# Designing a minibinder for a PqqD family protein

The target is a PqqD family protein from Acidobacteriaceae, possibly one domain of a longer chain. PqqD proteins are best known for holding a precursor peptide during biosynthesis of the cofactor PQQ. The binder is a minibinder of 66 residues: two helices joined by a long loop with a short strand in it.

Target sequence: MLTITPNLRSVVDHDGAVILDIPNNAMTTLNSTGAYVWERLERGMTLTAIVAELASETGTDEAVVAKDVDAFMEELKSKQLLAAF

Starting binder sequence: PDPLEELLRRAAAVAARRRRRLAARAGAPPPPLNFEPTVITDEEGEEDYEELKRLFDEMQELARNQ

Structure prediction before any mutation:
Amino acid sequence: MLTITPNLRSVVDHDGAVILDIPNNAMTTLNSTGAYVWERLERGMTLTAIVAELASETGTDEAVVAKDVDAFMEELKSKQLLAAF
Amino acid sequence: PDPLEELLRRAAAVAARRRRRLAARAGAPPPPLNFEPTVITDEEGEEDYEELKRLFDEMQELARNQ
């Protein structure tokens, strides 16, 4: 089960997002597409649901979207913004 | 309002302005699936990068002194 790392502070809007990780002394900025995905992760949506919604909204093939979202999720994991279990 | 949240909002505005300026120089429409990580270019003295760095330092100091 993939979850947002606890105790993060963030601001999300249509132009992007900023995520502050105080314990790790790190700040992540996201562009509008990254902020879109991040907001839905904060709401507890599954990756499958996020991919379907983004593909529908952009008119992009789901397989293409899934690949890009997977790469983004790996970036979030590498920055310790996502936690398993 | 929460002072840390105000700093985060300022950082978000600066980051968005920086992204818009860099995209305008590229002249390409933003791809719908181009996720941009936090990679800050290494352009020293770039005004928006310096402000983001200053805001980050300020937010960490604020959180540390609570």

Both the structures and the outcomes below are computed, not measured: they are what a structure prediction model leads us to expect, and real binding may differ.

## The site on the target

The binding site combines three kinds of surface. One is a strand region running from target N25 to L30, with N31 just beyond it, which offers backbone for pairing as well as side chains. Beside it lies an apolar patch that includes target V11, V18, L20 and M27, with the positively charged R9 at its border. The third is a groove lined by target T33, V37, L54, V69 and F72, with D68 adding a negative charge.

In the starting model, helix 1 of the binder crosses the apolar patch, and its D2 forms a salt bridge with target R9. The loop places F35 in the groove. Helix 2 lays F56 over target L20, N25, A26 and M27. Each design below changes one or two binder residues in the parent, meaning the best design so far.

## The loop and the end of helix 2

The first design carries N34G/Q60L, one mutation in the loop and one in helix 2. It is predicted to stabilize the complex with the target. N34 uses its backbone to hydrogen-bond target N31, and G34 keeps that link and adds backbone pairing. Q60 has a hydrogen bond to target N25, while L60 only lies against it. An apolar side chain may suit this spot well enough to offset the lost bond, but the pair cannot be separated. Both mutations are carried forward.

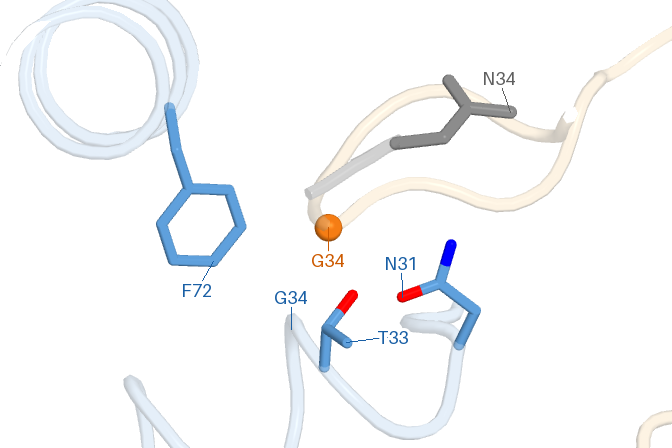
N34G in the loop, old side chain gray and new one orange, with target residues N31, T33, G34 and F72 in blue. These views use one predicted model apiece and draw its polar contacts as dashes; the text counts only contacts that most of the models share.

## Position 36 and the N-terminus

The next design makes E36D, in the loop. With this mutation the binder is predicted to bind the target better. E36 pairs with target T29 through its backbone and also touches L30 and N31. D36 keeps the pairing, gives up those two neighbors and gains a further hydrogen bond to T29. The shorter acidic side chain probably fits better beside this threonine. D36 joins the parent.

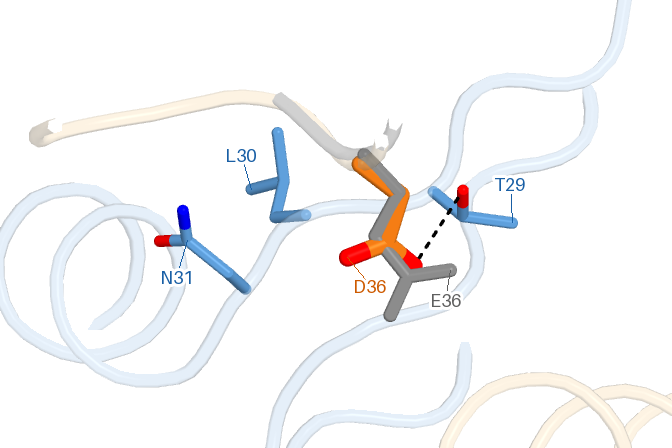
E36D beside target residues T29, L30 and N31.

D2E lengthens an acidic side chain at the start of the binder. With it applied, binding is presumably maintained, at about the parent's level. D2 forms a salt bridge with target R9, and so does E2. The likely reason is simple: the negative charge is what counts, and both residues carry it. The parent keeps D2.

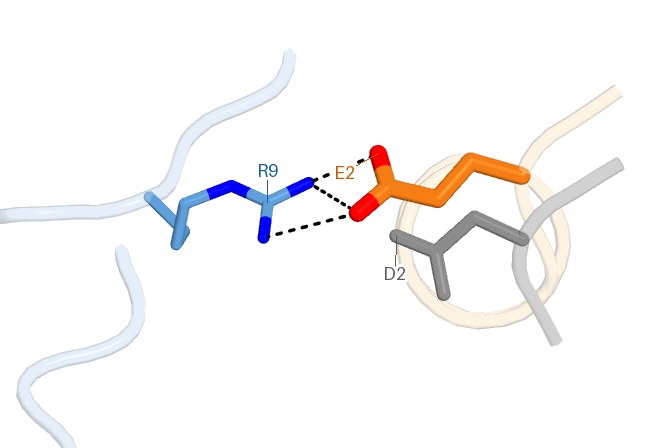
D2E next to target residue R9.

D36K returns to the loop and replaces the acid with a lysine. The modelled binder appears to underperform the parent by a wide margin. The pairing and hydrogen bond between D36 and target T29 both disappear, and the binder settles in a different position. K36 now lies against target D68 and reaches N31 only through its backbone. Reversing the charge and lengthening the side chain probably disrupts this tight contact with the strand, and the nearby D68 does not make up for it. D36 stays.

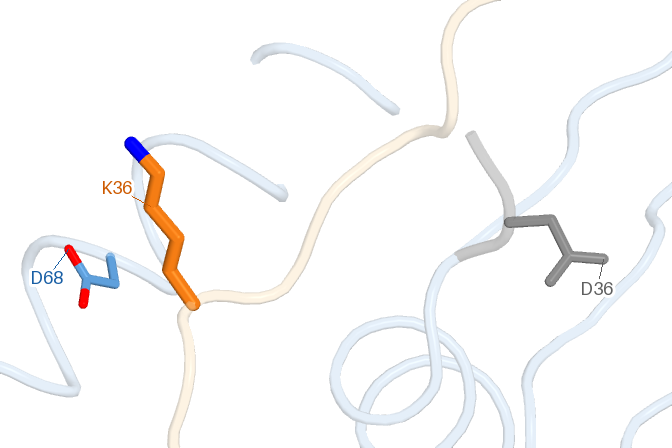
D36K, with the old binder laid onto the new pose, near target residue D68.

## The short strand and the two helices

P37M changes the first residue of the binder's short strand. In this variant the binder's hold on the target is predicted to be stronger. P37 has no lasting contact with the target, whereas M37 reaches across T28, L30, F72, E75, L76 and K79. F35 next door also settles more fully against target T33, G34 and V37. A long, apolar side chain plausibly covers greasy surface that proline leaves open. M37 is carried forward.

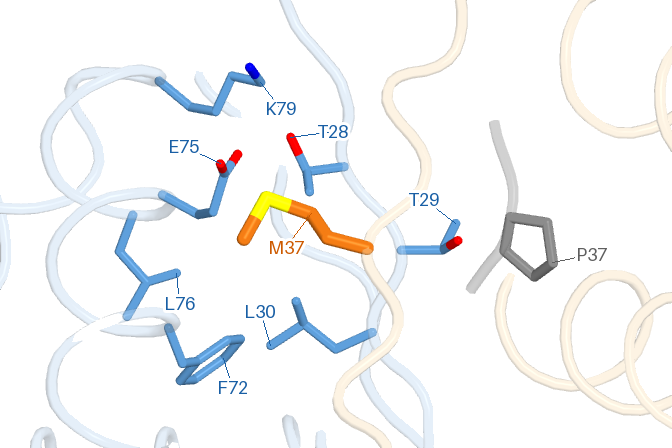
P37M, with the old binder laid onto the new pose, among target residues T28, T29, L30, F72, E75, L76 and K79.

Consider L8W, in helix 1. Relative to the parent, the predicted affinity of this binder for the target is greatly lowered. L8 sits against target R9, S10, V11 and V18. With W8, the model no longer settles on a trustworthy placement, so there are no new contacts worth reading. Tryptophan is much larger than leucine, and it may simply be too big for this part of the helix. The parent is unchanged.

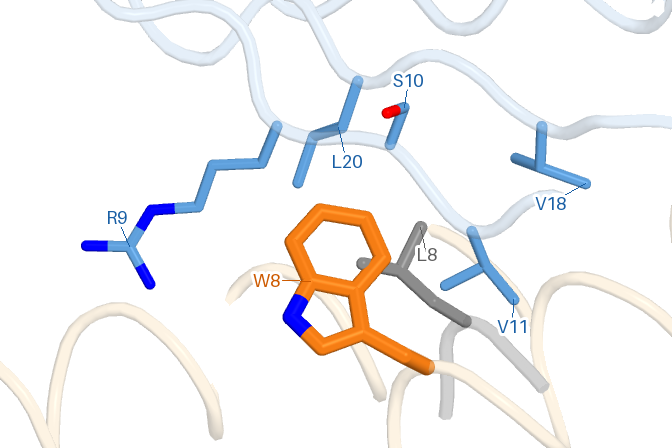
L8W near target residues R9, S10, V11, V18 and L20.

I40M/F56L pairs a loop mutation with one in helix 2. Together they are predicted to destabilize the complex. M40 keeps the backbone pairing with target M27 but loses I40's contact with T29. L56 still covers target A26 and M27 but no longer reaches L20 or N25. The smaller, non-aromatic side chain at 56 may leave part of the patch uncovered, though this pair cannot show which mutation matters more. Neither is kept.

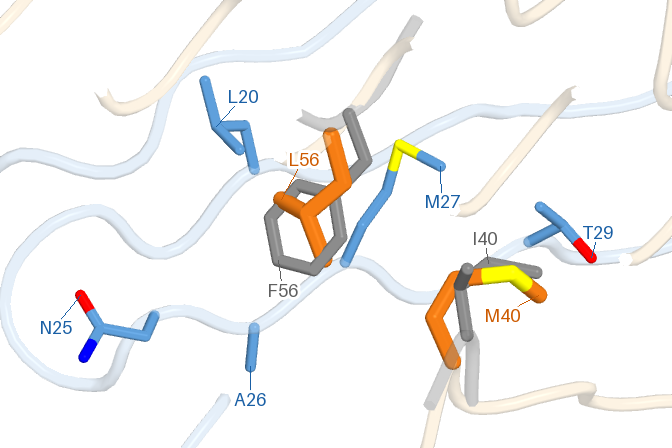
F56L and I40M with target residues L20, N25, A26, M27 and T29.

A11L enlarges a small residue in helix 1. If it is made, the binder is predicted to bind the target far worse. A11 touches target V18, and L11 touches both V18 and T29, so the local contact actually grows. The cost appears elsewhere: the whole binder moves, and L4 and L8 lose their contacts with target R9, L8 its contact with V11 as well. The extra bulk probably pushes the helix away from its best position. A11 remains.

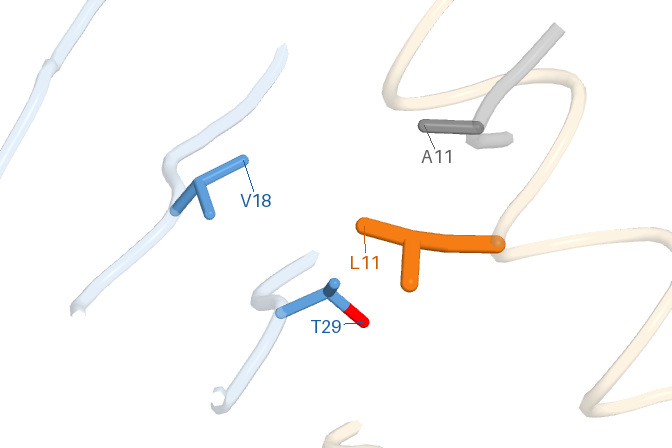
A11L, with the old binder laid onto the new pose, near target residues V18 and T29.

## The groove, the strand and the aromatic of helix 2

F35L/M37Q alters two neighboring positions, one in the loop and one in the strand. With both applied, predicted binding is presumably much reduced. F35 fills the groove between target T33, G34, V37, D68, V69 and F72, while L35 keeps only F72. M37's broad apolar contact vanishes, as Q37 holds nothing steadily. Losing an aromatic ring and an apolar chain together is a plausible cause, but the two losses cannot be weighed separately. The parent keeps F35 and M37.

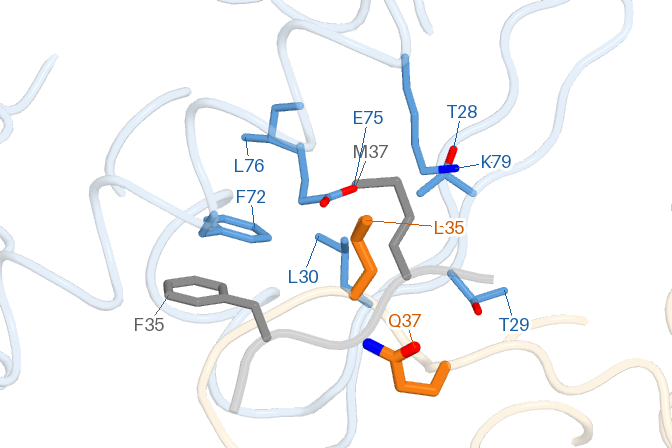
M37Q and F35L, with the old binder laid onto the new pose, near target residues T28, T29, L30, F72, E75, L76 and K79.

F56I tests position 56 by itself. With it in place, the modelled binder appears to underperform the parent. F56 spreads over target L20, N25, A26 and M27, and I56 touches only M27. Binder residues A11 and L52 pick up contacts with M27, and L60 gains one with I22, yet these do not compensate. Isoleucine is smaller and lacks the flat ring, which probably explains the poorer cover. F56 stays.

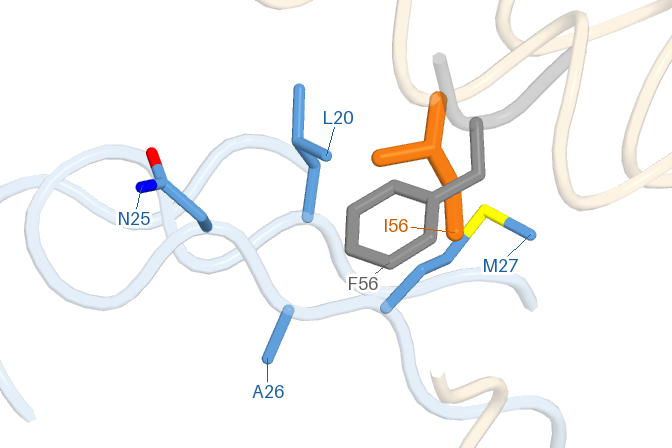
F56I over target residues L20, N25, A26 and M27.

G34P/M37I changes the loop and the strand at once. In this variant the binder's hold on the target is predicted to be essentially unchanged. P34 preserves the backbone hydrogen bond to target N31. I37 still covers L30, F72, E75 and K79, though it gives up T28 and L76. Both replacements at 37 and 34 keep the main contacts, which probably explains the level result. The parent is retained.

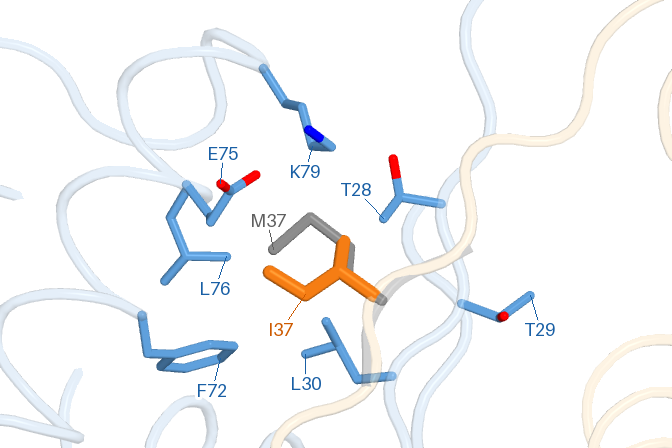
M37I, from the design that also carries G34P, near target residues T28, T29, L30, F72, E75, L76 and K79.

Consider M37K/F56H, in the strand and helix 2. Relative to the parent, the affinity of this binder for the target is predicted to be lowered. K37 loses all of M37's lasting contacts. H56 gains a side-chain hydrogen bond to the backbone of target N25 and still touches A26 and M27, but L20 is left uncovered. Putting more polar side chains over apolar surface is a likely handicap, though the share of each mutation is unknown. Both are dropped.

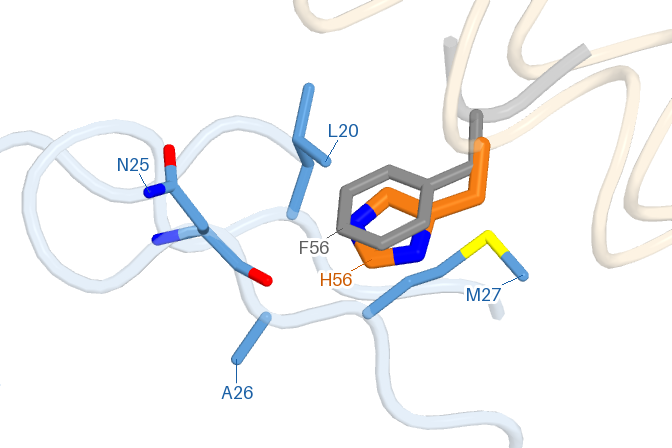
F56H near target residues L20, N25, A26 and M27.

## Across the helices, and the strand again

L4W places a large aromatic near the start of helix 1. It is predicted to destabilize the complex with the target severely. Yet W4 keeps L4's contacts with target R9 and L20 and even adds I22. Over target M27, the binder's L52 moves in as M59 moves out. These contacts do not explain so large a drop. The extra size of tryptophan may be a factor, but the model does not show how. L4 stays.

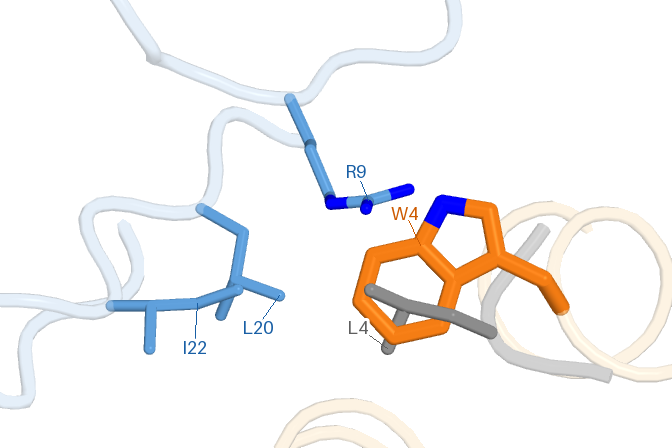
L4W near target residues R9, L20 and I22.

M37I now appears alone. If it is made, the binder is predicted to bind the target about equally well. As before, I37 covers target L30, F72, E75 and K79 but not T28 or L76. Isoleucine is apolar like methionine, and that shared character probably matters more here than the exact shape. The parent keeps M37.

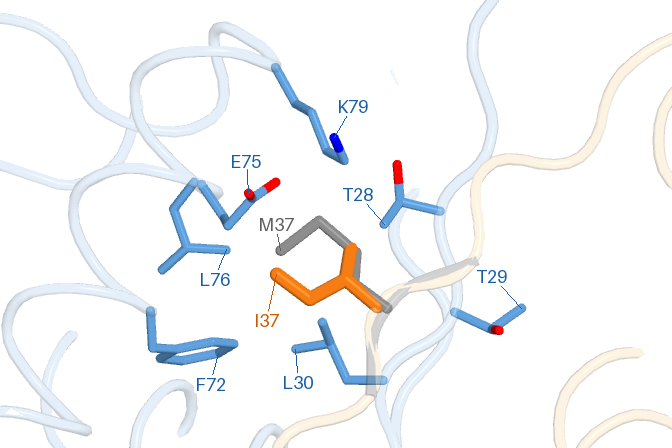
M37I, as a single mutation, near target residues T28, T29, L30, F72, E75, L76 and K79.

R9K/M59R changes one residue in each helix of the binder. With both applied, predicted binding is presumably far weaker. The binder's own R9 lies against target V11, a contact K9 loses. M59 covers target L20 and M27, and R59 holds neither. A charged side chain is a poor match for those two apolar residues, which may account for part of the loss, but the mutations are not separated. Neither is carried forward.

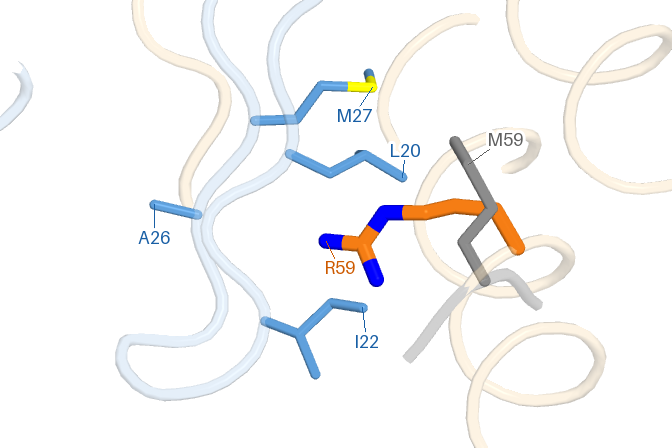
M59R near target residues L20, I22, A26 and M27.

A12V/M59S also touches both helices. With the pair in place, the modelled binder appears to outbind the parent. A12 only grazes target V11 and V18, while V12 lies firmly against both and against G16 and A17. S59 keeps L20 but gives up M27. Meanwhile the binder's R19 swaps a hydrogen bond to the backbone of target D15 for bonds to T29. The added apolar contact at 12 is a plausible source of the gain, though S59 cannot be ruled out. Both become part of the parent.

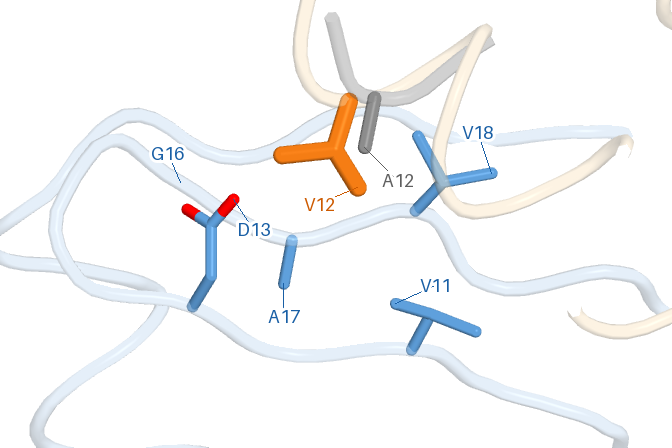
A12V against target residues V11, D13, G16, A17 and V18.

L55Q puts a polar side chain in helix 2. In this variant the binder's hold on the target is predicted to be much weaker. L55 hardly meets the target, with only a faint touch on M27, so its own contacts cannot explain the drop. R19, over in helix 1, loses its bond to the backbone of T29 and its contact with L30. Swapping an apolar residue for a polar one may disturb the binder itself, but the contacts do not settle this. L55 stays.

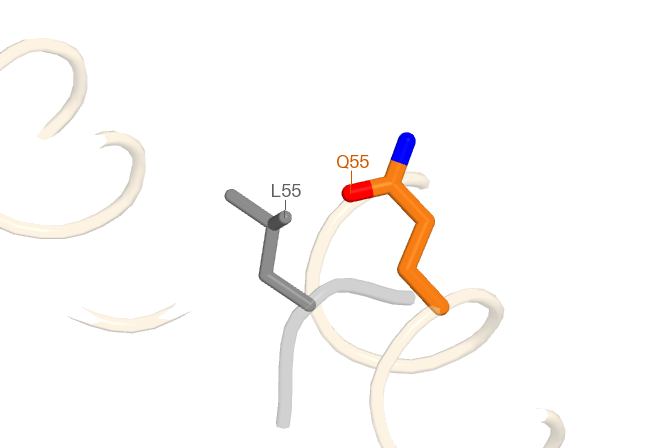
L55Q in helix 2, with no target residue close enough to be drawn.

Consider L8A, in helix 1. Relative to the parent, the predicted affinity of this binder for the target is greatly lowered. A8 still touches target V11 and gains V18, but L8's contacts with R9 and L20 are gone. Nearby, D2 loses its salt bridge with target R9, and L4 loses its contact there too. Alanine is probably too small to fill this place and hold the end of the helix down. The parent keeps L8.

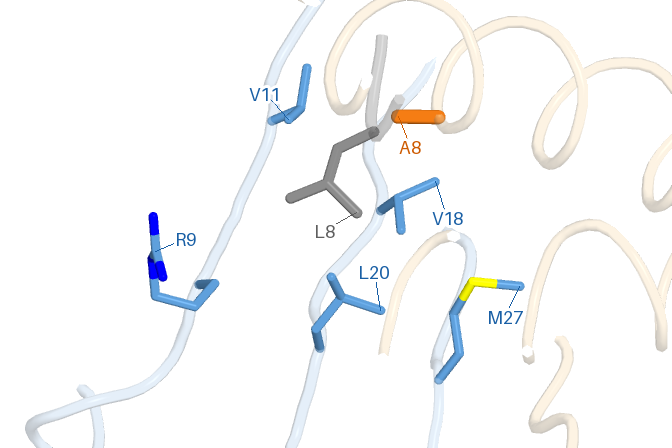
L8A near target residues R9, V11, V18, L20 and M27.

## The whole complex

The best design overall is the one that introduced A12V/M59S. It also carries N34G, Q60L, E36D and P37M, and is predicted to bind far better than the starting design.

Final binder sequence: PDPLEELLRRAVAVAARRRRRLAARAGAPPPPLGFDMTVITDEEGEEDYEELKRLFDESLELARNQ

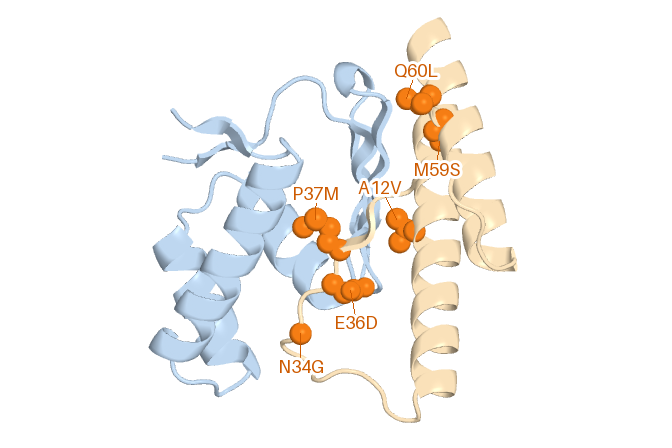
The whole final complex, target pale blue and binder pale orange, with the side chains that differ from the start shown as orange spheres.

## What this target wants from a binder

The predictions favor a binder that covers the apolar patch with closely fitted helices, pairs with the strand, and fills the groove beside it.

Over the patch, size matters. Position 8 favors leucine, with both tryptophan and alanine predicted to be far worse. Position 4 also favors leucine over tryptophan, and position 11 favors a small alanine. Valine at 12 looks helpful, though it arrived together with M59S. At 56, phenylalanine is the best choice seen: isoleucine alone is worse, and leucine and histidine also lose, each alongside another mutation.

In the loop, position 36 favors a short acid. Aspartate is predicted to beat glutamate, and lysine is far worse. Position 34 should keep its backbone link to target N31, which both glycine and proline manage. Phenylalanine at 35 fills the groove, and its replacement by leucine fares badly, but only in company with M37Q. Position 37 wants an apolar side chain: methionine improves on proline and isoleucine matches it, while glutamine and lysine appear only in losing pairs.

At the edge, an acid at position 2 suits target R9, and aspartate and glutamate serve about equally. In helix 2, leucine at 60 and serine at 59 belong to favorable pairs, so their own value is unproven, while arginine at 59 belongs to an unfavorable one. Leucine at 55 is worth keeping even though it scarcely meets the target.

What the predictions advise against is oversized residues on helix 1, a positive charge at 36, and, more tentatively, polar or charged side chains facing the target's apolar surface.